# Minibinder variants against Giardia Protein 21.1

The target was Protein 21.1 from Giardia.

Target sequence: MPLSQLSSTTAYSLATLDRDHEGNTPLIVAAQMGNAAAVLQHLQEAGCVNRHGMAAIHYAAERGYSAIVEMLVPAEARKVVPAYRFSTATWRNVSALMIAASRGHISVIKLLAPKEGGIQTLSLQTALMRAAIDGQAAAVRELRDLEGTIFDVKGETALMQAARYGRAECVRLLLSKERTLKDLNGWSALVHASYGGHAGSAAILAPYEMEKYGRMALAQTARGTGQLTEEMRQALRA

Starting binder sequence: MFKTKKEYTKFRIEERKKSLAALDRGEKKLDKDGKLSKEEKKRLSNLKQKVFNEILDLQEKYKKLPD

In silico complex, binder last:
């Protein structure tokens, strides 16, 4: 259809798009609902965001709709959400890869990693760090070669984050690449595990970090609840 | 809460500048105490360079955006 006039419909369609009360375009609504046929029908709308700063790709990534993510990658990969609320914190400059990493959507992670690997929030956090915080071991396994040893504005790595939040399997997965690194306050992952009160994570780290960081780790355990648990004491003395 | 792309881009530039300053302060603190290895200094230098390049890219984008 040579007259179908892609250029005229593009300009007109964007100017006259029906948005709902949240600012969603039909493309964004289709992505939220997992309706791949409607996504395909509305792909010319790609690039628009709603009033929360979310594009279609962010909703598809959040909900694990990998076929929809694949359709949206050419137009919407590397778009970021200005402020995105994860379970424990709001992060700023959040990629779809970070959202998928938080949720453990492995097929989506595989699709996004080539385009979005290494993207950092405004505080220099990565998708690997988000997966580590949320305990998404399979996502950590998928992302660790791509984003391992990257650190945030405080010098914290994904291992330190996994240790702080007690994500023992994520600690194991990150150990070989990130053990003994320290943040810009001088804290290793062992110190973070002790501060967070996670004896299991501390036990995993102690064989590698106890000599250099054990005294600091003991000090942070006492500061936590004001008491040193027997489990943590055993973990740090091992 | 940003009304325009230009406003948001300016915010990103400012936050990246704050991040760069925070990295520099942390580096100087540890280096002063002799607690930075050559490898750690290289990792910090690489990250600071990445952040600096992102600031430049954002500044160029900012110039092109309508008010």
């Amino acid at each position: 259809m040579p007259l179908s006039q892609l250029s005229s419909t593009t300009a007109y369609s964007l100017a006259t798009l029906d948005r709902d009360h949240e600012g969603n375009t039909p493309l964004i609504v289709a992505a939220q609902m997992g309706n791949a046929a409607a996504v395909l029908q509305h792909l010319q709308e790609a690039g628009c965001v709603n009033r929360h700063g979310m594009a279609a790709i962010h909703y598809a990534a959040e909900r694990g709709y990998s076929a929809i993510v694949e359709m949206l990658v050419p137009a919407e990969a590397r778009k970021v959400v200005p402020a995105y609320r994860f379970s424990t914190a709001t992060w700023r400059n959040v990629s779809a890869l970070m959202i998928a990493a938080s949720r453990g959507h492995i097929s989506v992670i595989k699709l996004l990693a080539p385009k979005e690997g290494g993207i950092q929030t405004l505080s220099l956090q990565t998708a690997l760090m988000r997966a580590a915080i949320d305990g998404q071991a399979a996502a950590v396994r998928e992302l660790r070669d791509l984003e391992g040893t990257i650190f945030d504005v405080k010098g914290e790595t994904a291992l330190m984050q996994a240790a702080r939040y007690g994500r023992a399997e994520c600690v194991r997965l990150l150990l070989s690449k990130e053990r003994t690194l320290k943040d810009l306050n001088g804290w290793s992952a062992l110190v973070h595990a002790s501060y967070g009160g996670h004896a299991g994570s501390a036990a995993i780290l102690a064989p590698y970090e106890m000599e250099k960081y054990g005294r600091m780790a003991l000090a942070q355990t006492a500061r936590g609840t004001g008491q040193l648990t027997e489990e943590m004491r055993q973990a740090l003395r091992a | 809460m940003f009304k325009t792309k230009k406003e948001y881009t300016k915010f990103r530039i400012e936050e990246r500048k704050k991040s760069l300053a925070a990295l520099d302060r942390g580096e100087k603190k540890l280096d002063k105490d002799g607690k930075l290895s050559k490898e750690e200094k290289k990792r910090l230098s690489n990250l600071k360079q990445k952040v600096f390049n992102e600031i430049l890219d954002l500044q160029e984008k900012y110039k092109k955006l309508p008010d």

All structures and effects described here are a model's predictions, plausible but not verified by measurement.

The first mutant of the starting design carried L23V, in helix 1, where the leucine had rested against target L124 and V153. The model estimated that L23V diminished binding. It could not place the mutant reliably, but the shorter valine may have fallen short of these hydrophobic partners. The starting design remained the parent, meaning the best design so far.

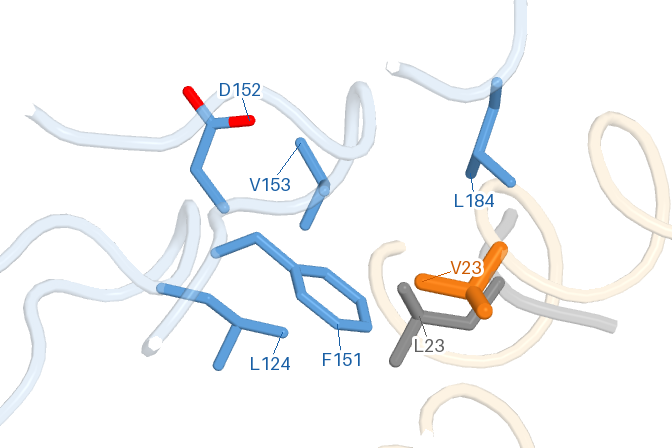
L23V near target L124 and V153, with the old side chain gray, the new one orange and target residues blue. Throughout, dashed lines are the polar contacts of just the one model drawn; the text goes by what most predictions agree on, which may be fewer bonds.

Y8F altered a helix 1 tyrosine that lay against target P82 and hydrogen-bonded to target N93. The model's output was impaired binding, with no dependable bound structure. Phenylalanine keeps the ring but lacks the hydroxyl, so the bond to N93 probably mattered.

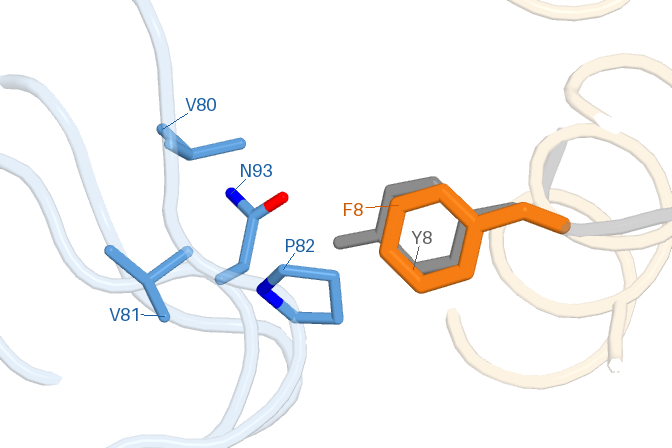
Y8F overlaid on the parent's pose, near target P82 and N93.

S19D+K29L changed two helix 1 residues. S19 had hydrogen-bonded to the backbone of target L122 and touched target L124, while K29 had only grazed target N185. Set against the parent, the mutant was predicted to be an inferior binder, and its placement was uncertain. Aspartate may have been a poor substitute for a small, neutral hydrogen-bond donor, but the two mutations were not separated.

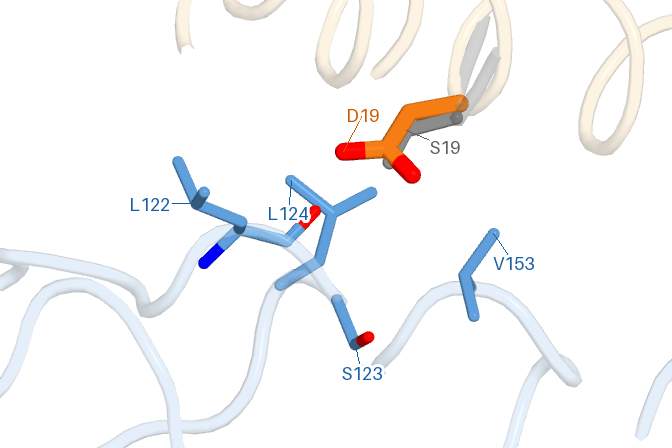
S19D overlaid on the parent's pose, near target L122, S123 and L124.

S19Y replaced the same serine, beside target L122 and L124, with tyrosine. Compared with the parent, this binder showed a loss of predicted affinity. No trustworthy contacts emerged, but the ring was probably too bulky for a position so close to the target backbone.

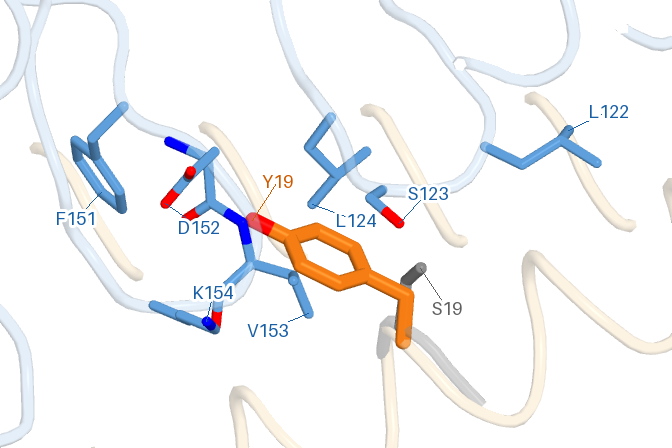
S19Y overlaid on the parent's pose, near target L122, L124 and V153.

In helix 2, L47R replaced a leucine that sat against target L124 and F151. When it was introduced, the modelled complex was weaker and its geometry unresolved. A long, charged side chain was likely costly to accommodate beside these nonpolar residues.

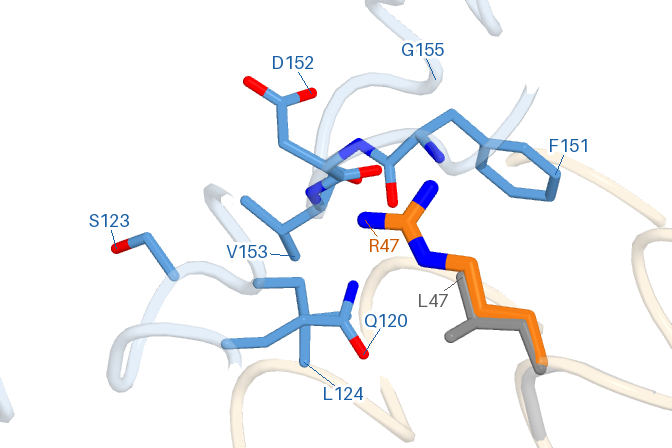
L47R overlaid on the parent's pose, near target L124 and F151.

E15K reversed the charge of a helix 1 residue that leaned on target L122. The prediction was a regression from the parent, without a well-defined binding mode. The glutamate had formed no salt bridge to the target, so its contacts did not explain the loss.

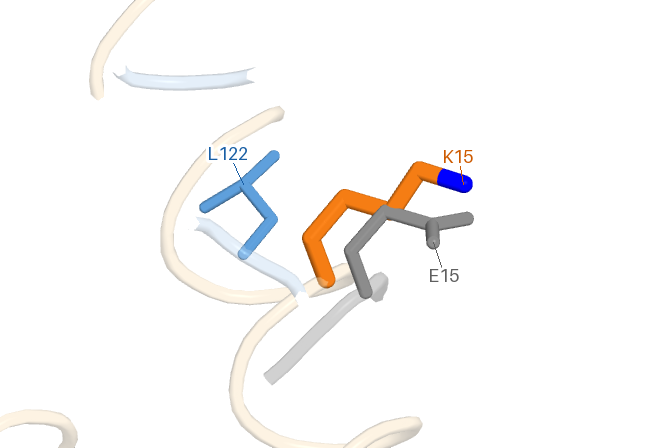
E15K beside target L122.

R12K exchanged basic residues in helix 1, where the arginine had made only glancing contact with target N93 and L122. The model estimated that binding diminished, and it left the mutant's position in doubt. Arginine's broader hydrogen-bonding group may have been useful, although such light contacts offered little evidence.

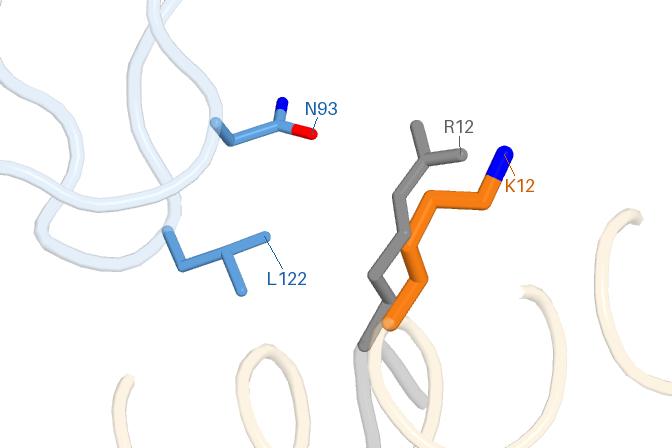
R12K beside target N93 and L122.

L44W enlarged a helix 2 leucine lodged against target F151 and L184. The model reported impaired binding and gave no reliable arrangement of the complex. Tryptophan is also hydrophobic, so size or shape was the likelier difficulty.

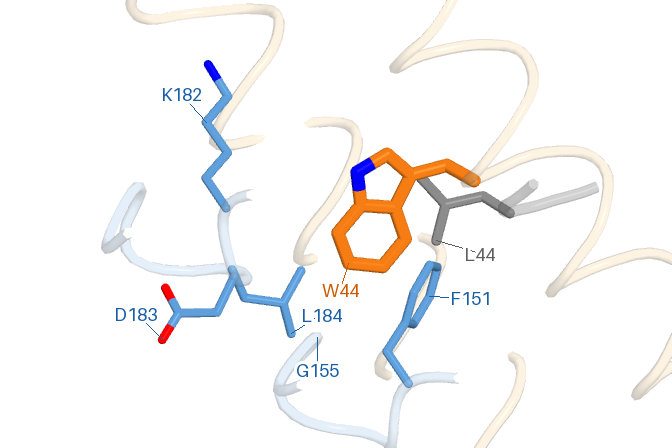
L44W near target F151 and L184.

G26N+E40D changed a helix 1 glycine that just brushed target L184 and a helix 2 glutamate that formed a salt bridge with target K182. Against the parent, its computed binding was inferior, and its contacts could not be established. Asparagine may have crowded the target, or the shorter aspartate may have reached K182 less easily.

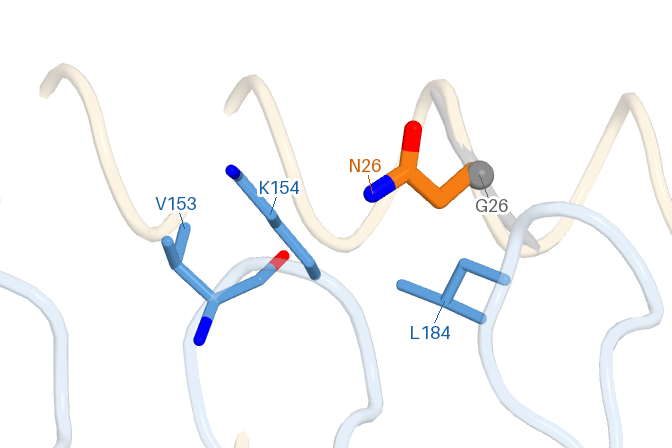
G26N overlaid on the parent's pose, near target V153, K154 and L184.

L47Q put a neutral amide in place of the helix 2 leucine that touched target L124 and F151. Compared with the parent, the mutant showed a large gain in predicted affinity. Q47 kept contact with F151 and hydrogen-bonded to its backbone, while binder R16 came to rest against target L124. The new bond may have helped, as may a better seating of the helices once the branched leucine was gone. This mutant became the parent.

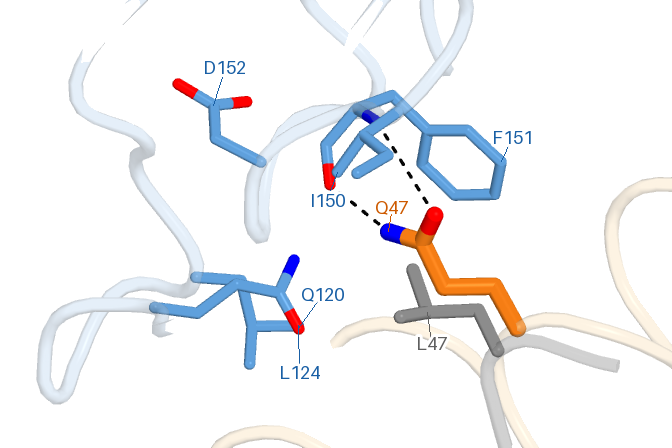
L47Q near target Q120, L124 and F151.

R16L removed a helix 1 arginine that hydrogen-bonded to the backbone of target Q120 and T121 and touched target L124. With this mutation, the modelled complex was tighter. L16 gave up those contacts and settled against target L122. A nonpolar contact was apparently worth more here than hydrogen bonds that required drawing a charged group partly out of water. R16L was carried forward with L47Q.

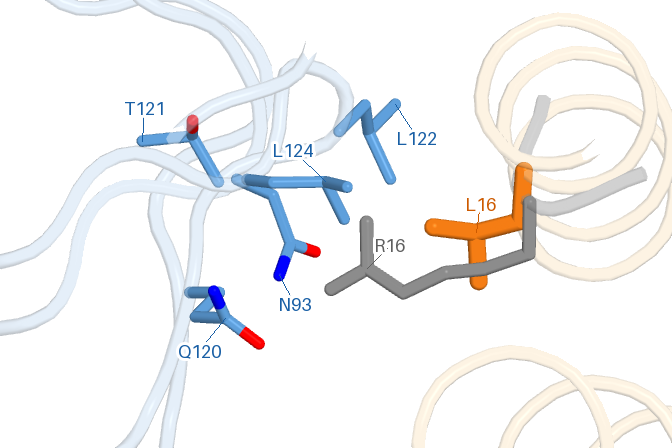
R16L near target Q120, T121, L122 and L124.

Q47A+E54V altered helix 2, where Q47 had touched target F151 and bonded to its backbone, and E54 had made no lasting target contact. The prediction was an improvement on the parent. A47 still touched F151, without the hydrogen bond, and V54 likewise found no stable partner. The bond thus seemed dispensable in this combination. A compact residue at 47 may have fitted better, or V54 may have acted indirectly, but neither was tested alone. Both passed into the new parent.

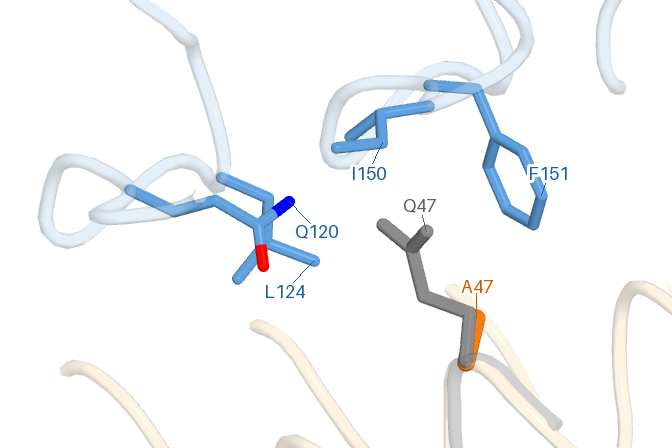
Q47A near target L124 and F151.

K35Q+A47I changed a loop lysine, whose backbone hydrogen-bonded to target K182, and the alanine against target F151. The model estimated that the pair diminished binding. Both new residues kept those contacts, but elsewhere binder S19 lost touch with target L124, binder R43 parted from target L181, and binder K50 lost its bond to the backbone of target G118. The branched isoleucine may have pushed the surfaces apart, although K35Q could have contributed. The parent was retained.

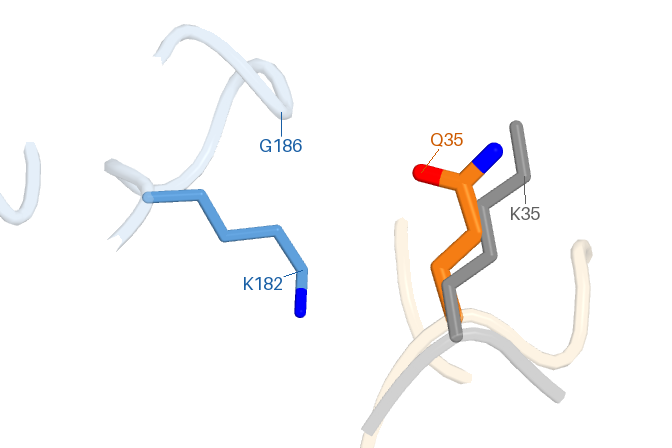
K35Q near target K182 and G186.

R12L+S19Y lay in helix 1. In this parent, R12 hydrogen-bonded to target N93 and touched target L122, while S19 bonded to the L122 backbone and touched target L124. The model's output was severely impaired binding, with no credible placement, and the pair was dropped. S19Y had already been unfavorable alone in the starting design, and losing the arginine's bond may have added to the cost.

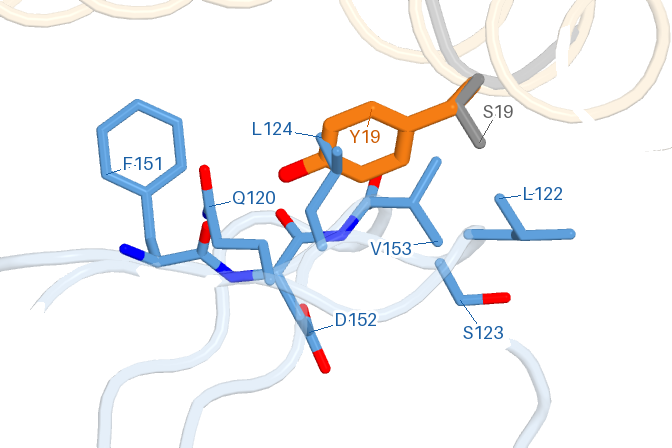
S19Y overlaid on the parent's pose, near target Q120, L122 and L124.

E40Y replaced the helix 2 glutamate that paired with target K182. Set against the parent, its predicted binding was about the same. Y40 lay along K182 and hydrogen-bonded to the backbone of target K182 and D183, which plausibly compensated for the lost salt bridge. The parent kept E40.

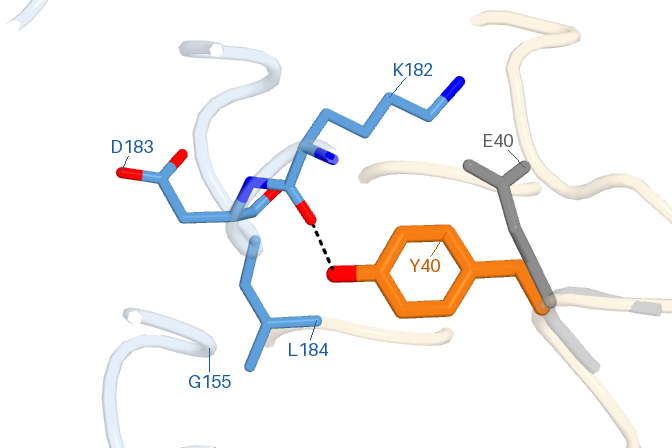
E40Y near target K182 and D183.

K29R altered a helix 1 lysine that, in this parent, hydrogen-bonded to target N185. The mutant showed essentially no change in computed affinity. R29 bonded instead to the backbone of target L184, apparently an even exchange, and the mutation was not kept.

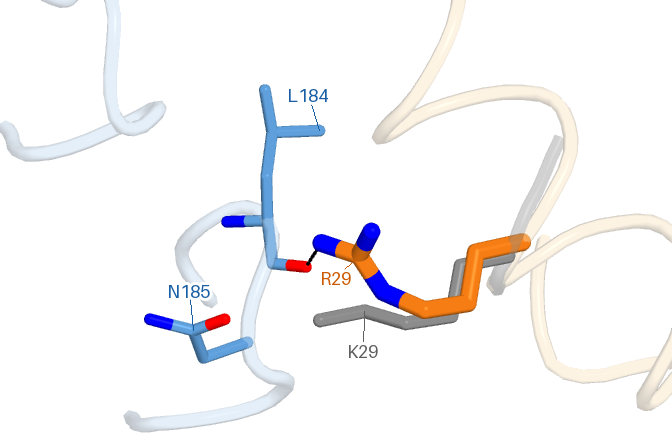
K29R beside target L184 and N185.

E15Y+G26I enlarged two helix 1 residues, the glutamate against target L122 and the glycine that skimmed target L184. When they were introduced, the modelled complex was much weaker and had no clear orientation. Isoleucine may have lacked room at 26, consistent with the earlier mutant containing G26N, but position 15 had also been sensitive on its own. Neither mutation was kept.

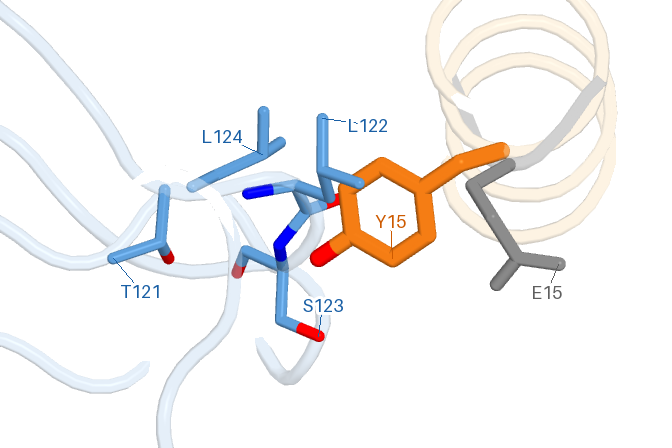
E15Y overlaid on the parent's pose, near target T121, L122 and L124.

The best design overall was the parent produced by Q47A+E54V. It differed from the start by R16L+L47A+E54V and was predicted to bind far better, with a confidently modelled interface.

Final binder sequence: MFKTKKEYTKFRIEELKKSLAALDRGEKKLDKDGKLSKEEKKRLSNAKQKVFNVILDLQEKYKKLPD

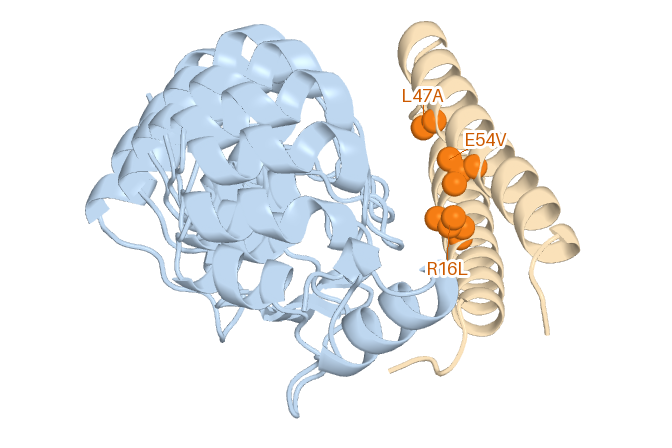
The whole final complex, with the target pale blue, the binder pale orange and side chains that differ from the start as orange spheres.

For this target, the predictions favored a binder that covered target L122, L124, F151, V153 and L184 with nonpolar side chains of moderate size. Leucine was preferred to arginine at binder position 16, to valine at 23 and to tryptophan at 44. At 47, beside target F151, they favored glutamine over leucine, and alanine together with V54 more still. Arginine was disfavored there, as was isoleucine when paired with K35Q.

Around this core, the predictions favored tyrosine at binder position 8 and arginine at 12, both bonding to target N93, along with glutamate at 15 and a small serine at 19 against the backbone of target L122. Binder F11, L30, R43, K50 and V51 also carried the interface but were never varied. Position 40 accepted glutamate or tyrosine, and position 29 lysine or arginine. The changes the model weighed against included a bulky ring at 19, charge reversal at 15 and, on evidence from double mutants only, aspartate at 19 or replacement of the glycine at 26.